How does a binder grip a surface that mixes acidic and amide side chains, exposed backbone and small nonpolar patches? Polar groups need partners to replace the water they shed, while nonpolar ones need a close fit. That is the problem posed by this site on a GYD domain-containing protein from Chloroflexota, and the binder is a nanobody, numbered sequentially along its chain. Every structure and outcome here is a computed estimate, not a measurement.

Target: MAQYLWQSSLTSAAWKGIMSGDQSAISGELGSTAENFGGSVLHSWVAFGENDFIALVEMPSNENMAAFVLAMTVNGFYSQGKTTVLLSTDESGGALDQAAAYHNLG

Starting nanobody: QVQLVESGGGLVQAGGSLRLSCAASGFTLDSGVAHWYRQAPGKEREWVAAINLKTGNTHYADSVKGRFTISRDNAKNTVYLQMNSLKPEDTAVYYCNVKESLPGGYTDEYWGQGTQVTVSS

Here is the predicted structure of the unmutated complex.
Amino acid sequence: MAQYLWQSSLTSAAWKGIMSGDQSAISGELGSTAENFGGSVLHSWVAFGENDFIALVEMPSNENMAAFVLAMTVNGFYSQGKTTVLLSTDESGGALDQAAAYHNLG
Amino acid sequence: QVQLVESGGGLVQAGGSLRLSCAASGFTLDSGVAHWYRQAPGKEREWVAAINLKTGNTHYADSVKGRFTISRDNAKNTVYLQMNSLKPEDTAVYYCNVKESLPGGYTDEYWGQGTQVTVSS
Repeated sequence: MAQYLWQSSLTSAAWKGIMSGDQSAISGELGSTAENFGGSVLHSWVAFGENDFIALVEMPSNENMAAFVLAMTVNGFYSQGKTTVLLSTDESGGALDQAAAYHNLG
Repeated sequence: QVQLVESGGGLVQAGGSLRLSCAASGFTLDSGVAHWYRQAPGKEREWVAAINLKTGNTHYADSVKGRFTISRDNAKNTVYLQMNSLKPEDTAVYYCNVKESLPGGYTDEYWGQGTQVTVSS
């Protein structure tokens, strides 16, 4: 499993729904959609700033994560999404070793 | 009380097979995603396989594709990992995990205590 930070903005439709008490469509669909692609939303937050919504997502592959993002984008509640691929300690260590070897710092 | 209990681990020669079981009690395996993870000594925990408990769709790490099969038996409330063509590199403690989505964008998570698999050359 790989981990991803997904950051997005809520659309006017999403904010109107939340303000009128229709919270379940936004939060309920997030988890079930992630599970449909073999993953999970581990945590999520509403934020005020550049992004309105932030989620820590776990997926089997980049392809499954991309499908999740596309499915969420089509729902019309999220826009301007950014996906950051998070590296494990082993992956970041391996990348550092390769870069050090390239520069003869090993 | 909610529990996941792994069994079926042991010592096997390279090229052999084992079947791991993960039995759930205190809840039903009918939604969410079940996983197998493994951890070798001195290494980080590594994801192995997943099954969507509602649809039955499966996913595998590249290192085990074609050798391992995740499955479930709803009547026994149990998830399985069939491990074929075992290699010394498969030596680890194998953990069962179930993740289930909750309203509000959170996930409940359950872990077993693990079962040891040792593959001798």

Mutations are always in the nanobody. Each candidate is built on and compared with the template, the best design so far.

Q: What does S101N, in CDR3, do to the starting design?

A: It is predicted to be strongly deleterious. Ser101 lies against the target's Gly31 and hydrogen-bonds to both that residue's backbone and Glu35. With Asn, no reliable binding pose emerges, perhaps because the larger amide cannot fit where the hydroxyl does.

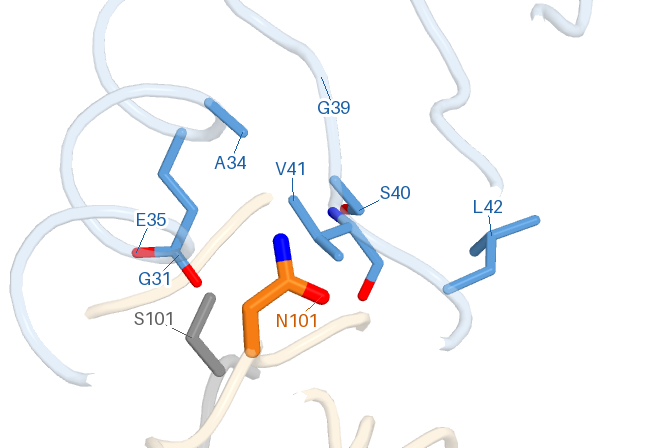
S101N overlaid on the template's pose near target Gly31 and Glu35, with the old side chain gray, the new one orange and target residues blue. Each close-up shows one of several predicted models, with close polar atoms joined by dashes; the text follows the consensus of the predictions, so the two can differ.

Q: How does H59K+S101Y fare?

A: It is predicted to bind far more weakly. His59 in CDR2 gives up its place against target Gly38 and Pro60, Ser101 is again replaced, and the pose becomes uncertain. A bulky Tyr plausibly crowds the helix, though Lys59 may share the blame.

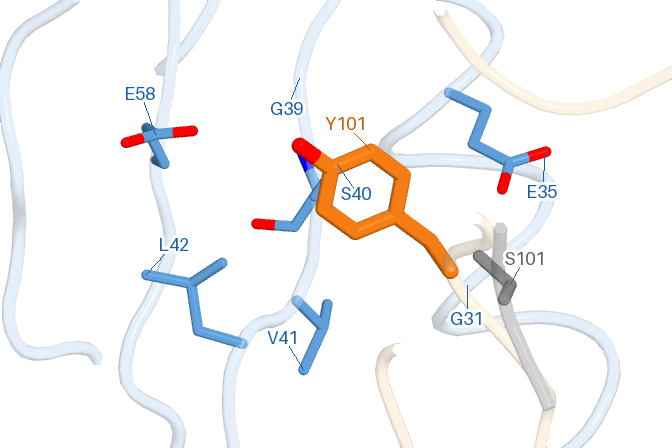
S101Y overlaid on the template's pose near target Gly31 and Glu35.

Q: What follows from N52S+E100R?

A: Predicted affinity is higher, and this becomes the template. In CDR2, Ser52 keeps Asn's hydrogen bond to the backbone of target Glu35 and adds one to that of Gly38. The binder's Val33 also reaches Gly38, while its Gly105 loses a backbone bond to target Ser44. Position 100 in CDR3 only grazes Glu35 as either residue, although removing an acid there could ease repulsion. Neither mutation can be credited alone.

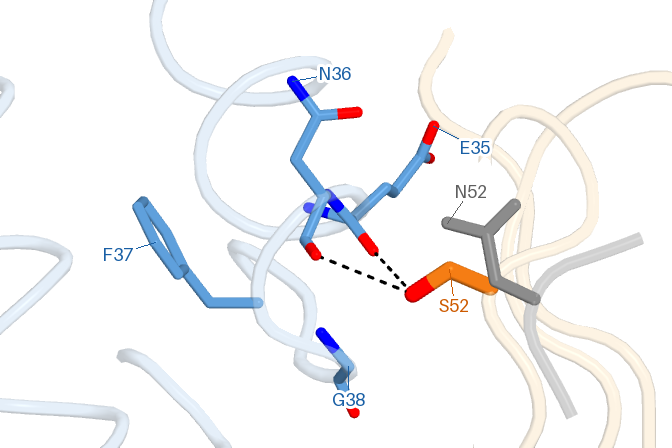
N52S beside target residues Glu35 through Gly38.

Q: What is the effect of N57L in CDR2?

A: The mutation is predicted to be deleterious. Both Asn and Leu merely brush target Asn36, so contacts do not explain the loss. A polar side chain may simply suit this neighborhood better.

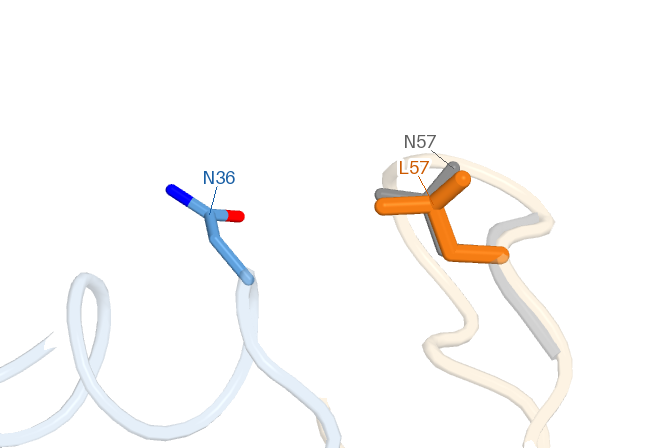
N57L beside target Asn36.

Q: How does G32A, in CDR1, compare?

A: Predicted affinity is lower. Gly32's backbone hydrogen-bonds to target Glu35, whereas Ala makes only glancing contact. New backbone bonds from the binder's Gly104 and Gly105 to target Ser44 do not compensate. The loop may need glycine's freedom to aim its backbone at the carboxylate.

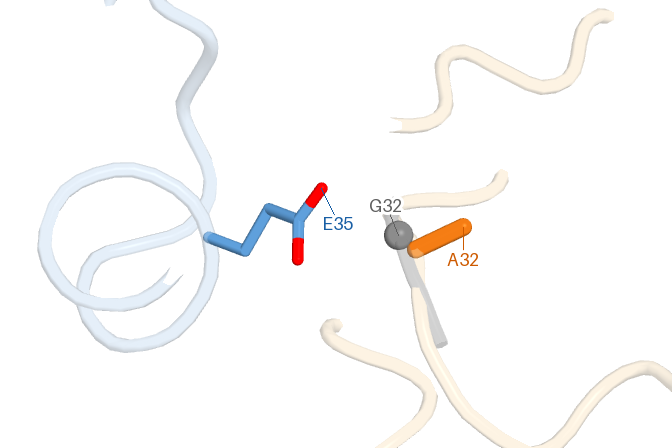
G32A beside target Glu35.

Q: What happens with K54F in CDR2?

A: It is predicted to bind more weakly. Lys54 has no lasting target contact, and Phe only skims target Asn36. The contacts say little, but a ring with nowhere to bury itself may be a poor trade for a positive charge near an acidic target.

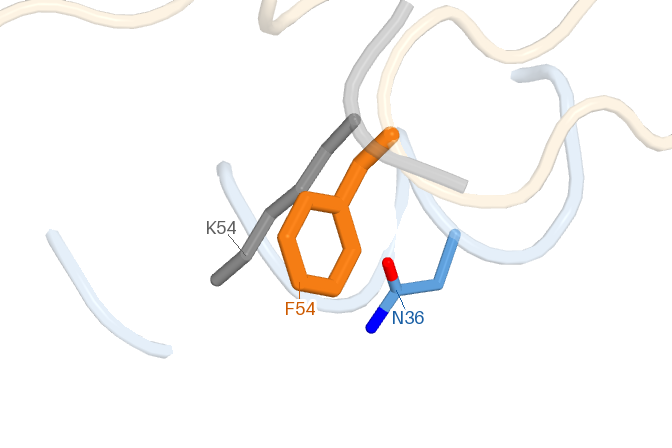
K54F beside target Asn36.

Q: What does A50T do in CDR2?

A: It is predicted to be beneficial and is carried into the template. Ala50 scarcely reaches target Gly38, while Thr rests against it. Glycine leaves the target's backbone exposed, and a slightly larger side chain probably fills the gap.

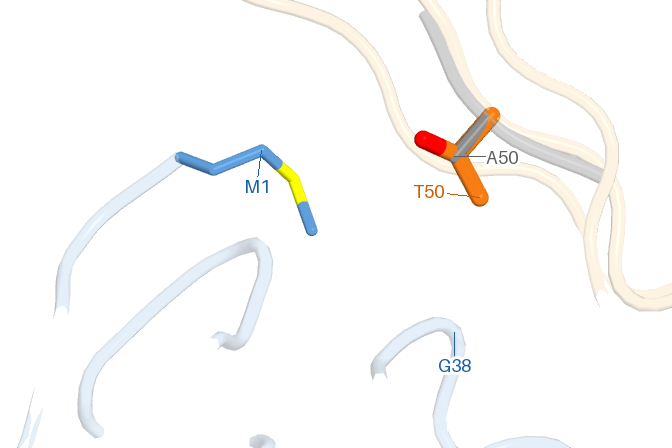
A50T with target Met1 and Gly38.

Q: How does T55K+K99R perform?

A: Predicted affinity falls. In CDR2, Lys55 makes fuller contact with target Asn36 than Thr does, and the binder's Asn57 gains a bond to that residue's backbone. In CDR3, Arg99 lies against target Ser40 and Leu42 but loses Lys99's salt bridge to Glu58, and the binder's Thr107 loses its bond to the backbone of target Val41. These polar losses may outweigh the gains, but neither mutation is isolated.

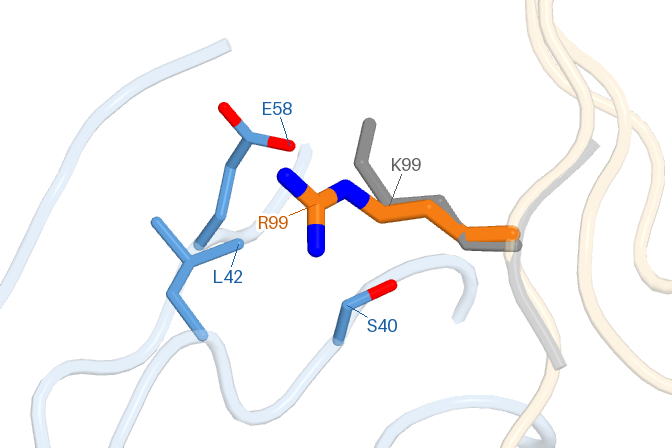
K99R with target Ser40, Leu42 and Glu58.

Q: What about K99R+G104S, both in CDR3?

A: The pair is predicted to be neutral, and the template stays. Arg99 again lacks the salt bridge and now only brushes the target, while position 104 remains marginal, near target Ser24. Losing the bridge therefore need not be costly, unless Ser104 compensates in a way the contacts do not show.

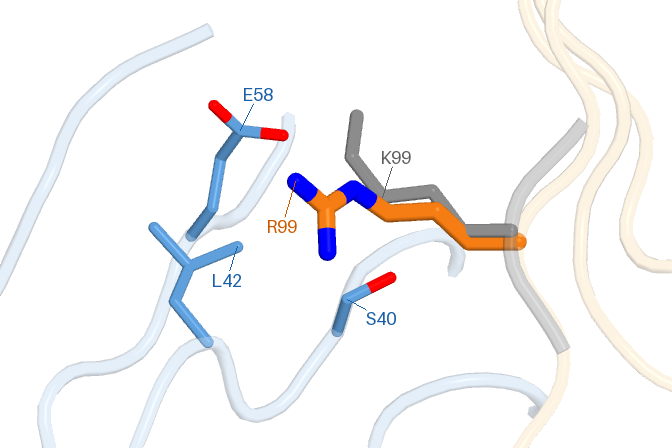
K99R with target Ser40, Leu42 and Glu58.

Q: What is the outcome of H59F?

A: The candidate is predicted to bind more tightly and becomes the template. His59 by now touches only target Pro60, whereas Phe spans Phe37, Gly38, Pro60 and Asn64. A nonpolar ring likely suits this largely nonpolar patch better than imidazole does. The binder's Asn57 also gains hydrogen bonds to the backbone and side chain of target Asn36, although Ser52 loses its bond to Gly38.

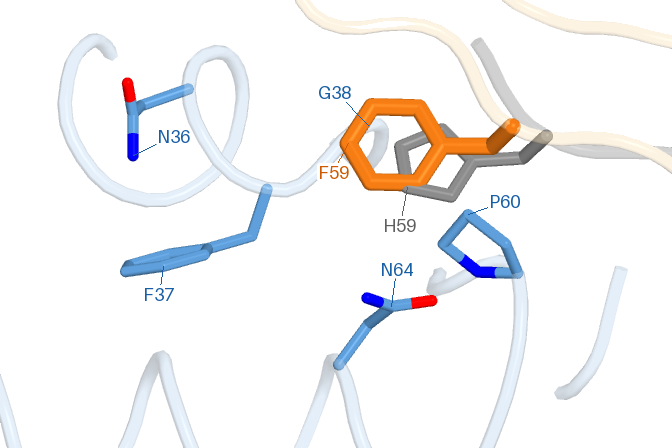
H59F with target Phe37, Gly38, Pro60 and Asn64.

Q: How does F59S compare?

A: Predicted affinity is lower. Of the ring's contacts, Ser retains only target Pro60, and the binder's Asn57 loses its bond to the side chain of target Asn36. Covering the patch appears to matter, and may also steady the neighboring residues.

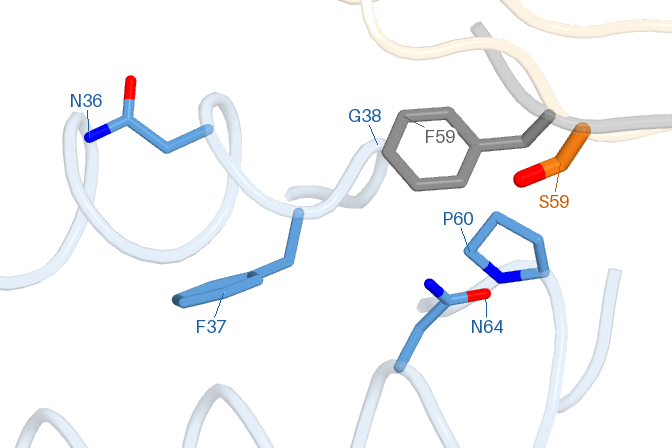
F59S with target Phe37, Gly38, Pro60 and Asn64.

Q: What does V33Y+H35W do in CDR1?

A: It is predicted to be highly deleterious. In the template, Val33 sits against target Glu35 and Gly38, and His35 against target Met1. With two larger rings, no dependable pose is found. Overcrowding is likely, from either or both.

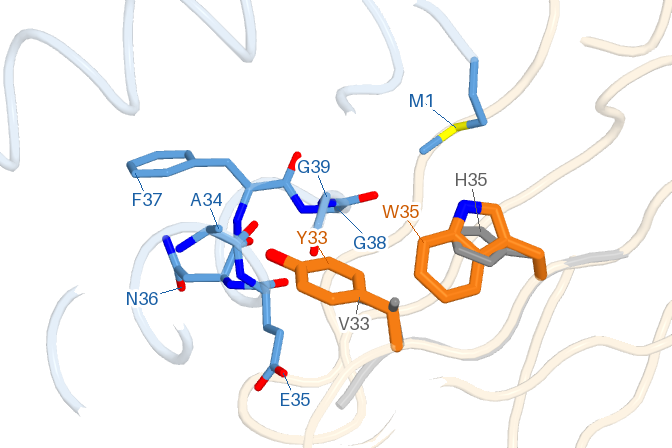
V33Y+H35W overlaid on the template's pose near target Met1, Glu35 and Gly38.

Q: How does N57L+F59W fare?

A: It is predicted to bind more weakly. Trp59 covers the same target residues as Phe, but Leu57 cannot make Asn's hydrogen bonds to target Asn36. Since N57L alone is unfavorable in an earlier template, it could account for the drop, leaving Trp's own effect unknown.

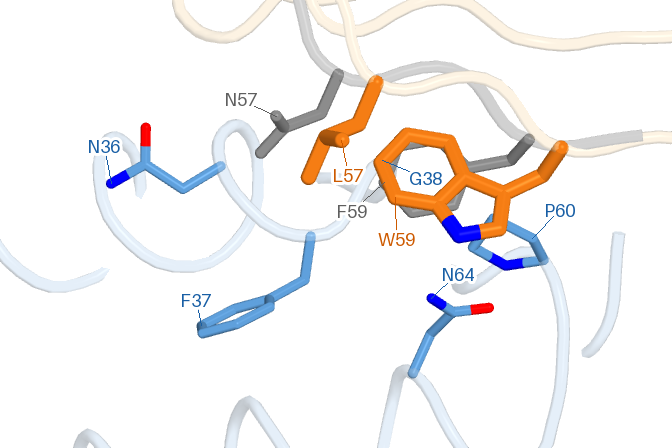
N57L+F59W with target Asn36, Phe37, Gly38, Pro60 and Asn64.

Q: What results from G32I+G105S?

A: Predicted affinity is much lower. Ser105 turns a marginal CDR3 position into one that hydrogen-bonds to target His43 and Ser44, and the binder's Tyr37 gains a bond to target Glu58. However, Ile32 loses glycine's bond to target Glu35, and Ser101 no longer rests against target Gly31. Given G32A, Ile32 is the likelier cause, though that is not established.

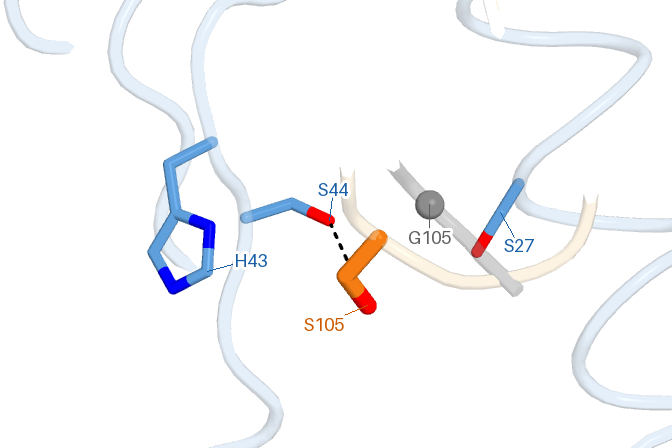
G105S with target Ser27, His43 and Ser44.

Q: What is the effect of R100N?

A: It is predicted to be neutral, so the template keeps Arg. Both side chains only graze target Glu35. The earlier gain from N52S+E100R thus probably owes more to Ser52, or to removing Glu, than to Arg's positive charge.

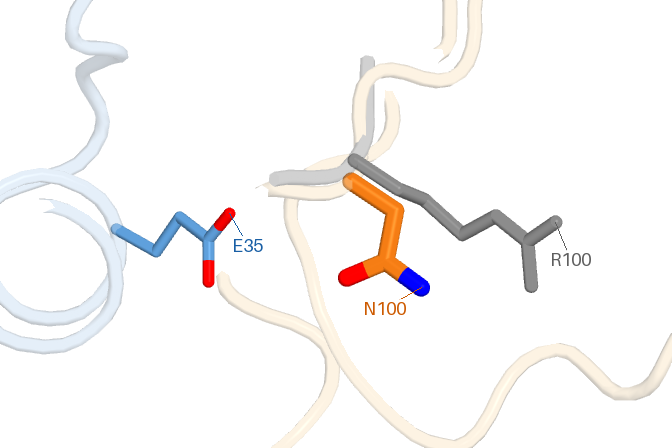
R100N beside target Glu35.

Q: How does V33T+S101K perform?

A: It is predicted to bind much more weakly. Thr33 preserves Val's contacts. Lys101 lies along target Gly28 and Gly31 but loses the hydrogen bonds to Glu35, and the binder's His35 parts from target Met1. Thr33 is not cleared, but the result suggests that an opposite charge cannot replace serine's close fit.

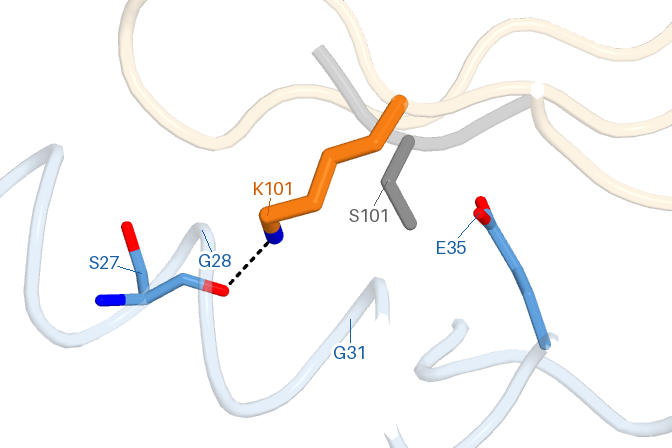
S101K with target Gly28, Gly31 and Glu35.

Q: What happens with T50H+F59S?

A: The pair is predicted to be strongly deleterious. His50 extends beyond target Gly38 to Phe37 and bonds to the backbone of Asn36 and Gly38, while Ser59 trades the ring's coverage for a bond to Asn64. Other contacts form too, but the binder's Trp47 loses target Met1, Ser52 loses its bond to Glu35, and Asn57 loses one to Asn36. The drop exceeds that of F59S alone, suggesting that His50 is too large and displaces its neighbors.

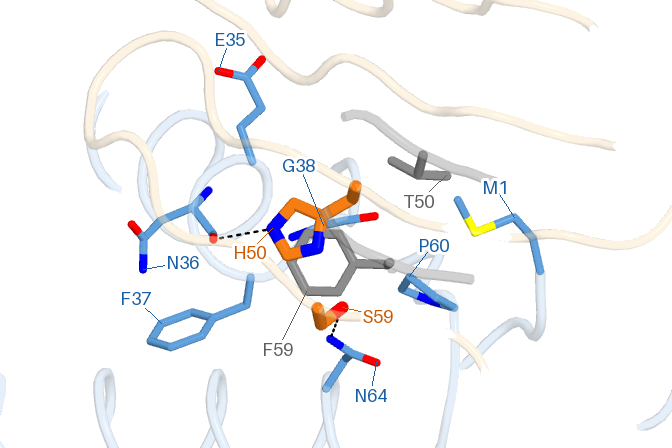
T50H+F59S with target Met1, Glu35 through Gly38, Pro60 and Asn64.

Q: How does G32K+T55L compare?

A: Predicted affinity is far lower. Lys32 makes no lasting contact, forfeiting glycine's bond to target Glu35. Leu55 lies against target Asn36 as Thr does, but the binder's Asn57 loses its bond to that side chain. Either mutation could contribute, although the lost Glu35 bond echoes the other replacements of Gly32.

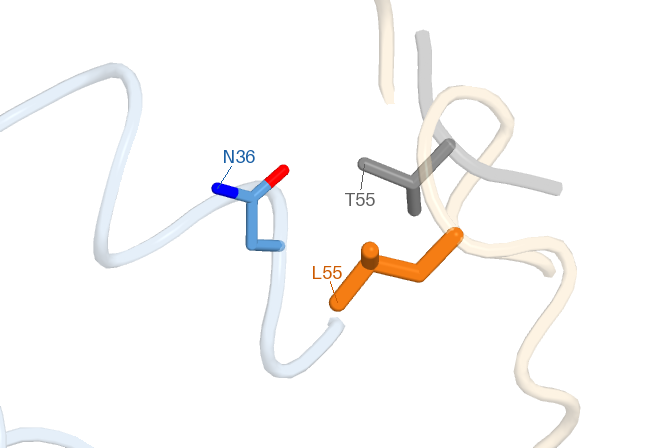
T55L beside target Asn36.

The best design overall carries A50T+N52S+H59F+E100R. It is predicted to bind far more tightly than the starting nanobody, with a confidently modelled interface.

Final nanobody: QVQLVESGGGLVQAGGSLRLSCAASGFTLDSGVAHWYRQAPGKEREWVATISLKTGNTFYADSVKGRFTISRDNAKNTVYLQMNSLKPEDTAVYYCNVKRSLPGGYTDEYWGQGTQVTVSS

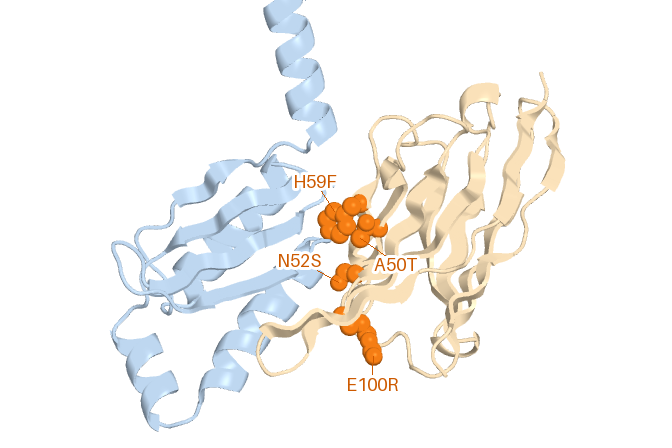
The whole final complex, with the target pale blue, the binder pale orange and side chains that differ from the start as orange spheres.

The predictions favor a binder that surrounds target Glu35 with small residues: Gly32 offering its backbone, Ser101 its hydroxyl and backbone, and Ser52 a bond to the glutamate's backbone. They favor compact Thr50 and Val33 against target Gly38, polar Asn57 facing Asn36, and an aromatic Phe59 over the patch around Phe37 and Pro60. The binder's His35 and Trp47 cover target Met1, and Thr107 bonds to the backbone of Val41. Lys99 pairs with target Glu58, though the need for that bridge is uncertain, and position 100 accepts Arg or Asn.

The predictions argue against replacing Gly32 or Ser101, shrinking Phe59, and placing the tested hydrophobic residues at 54 or 57. Large rings at 50, or at 33 and 35 together, also appear unfavorable. New hydrogen bonds seem to offer little when they come at the expense of the close fit along target Glu35 through Gly38.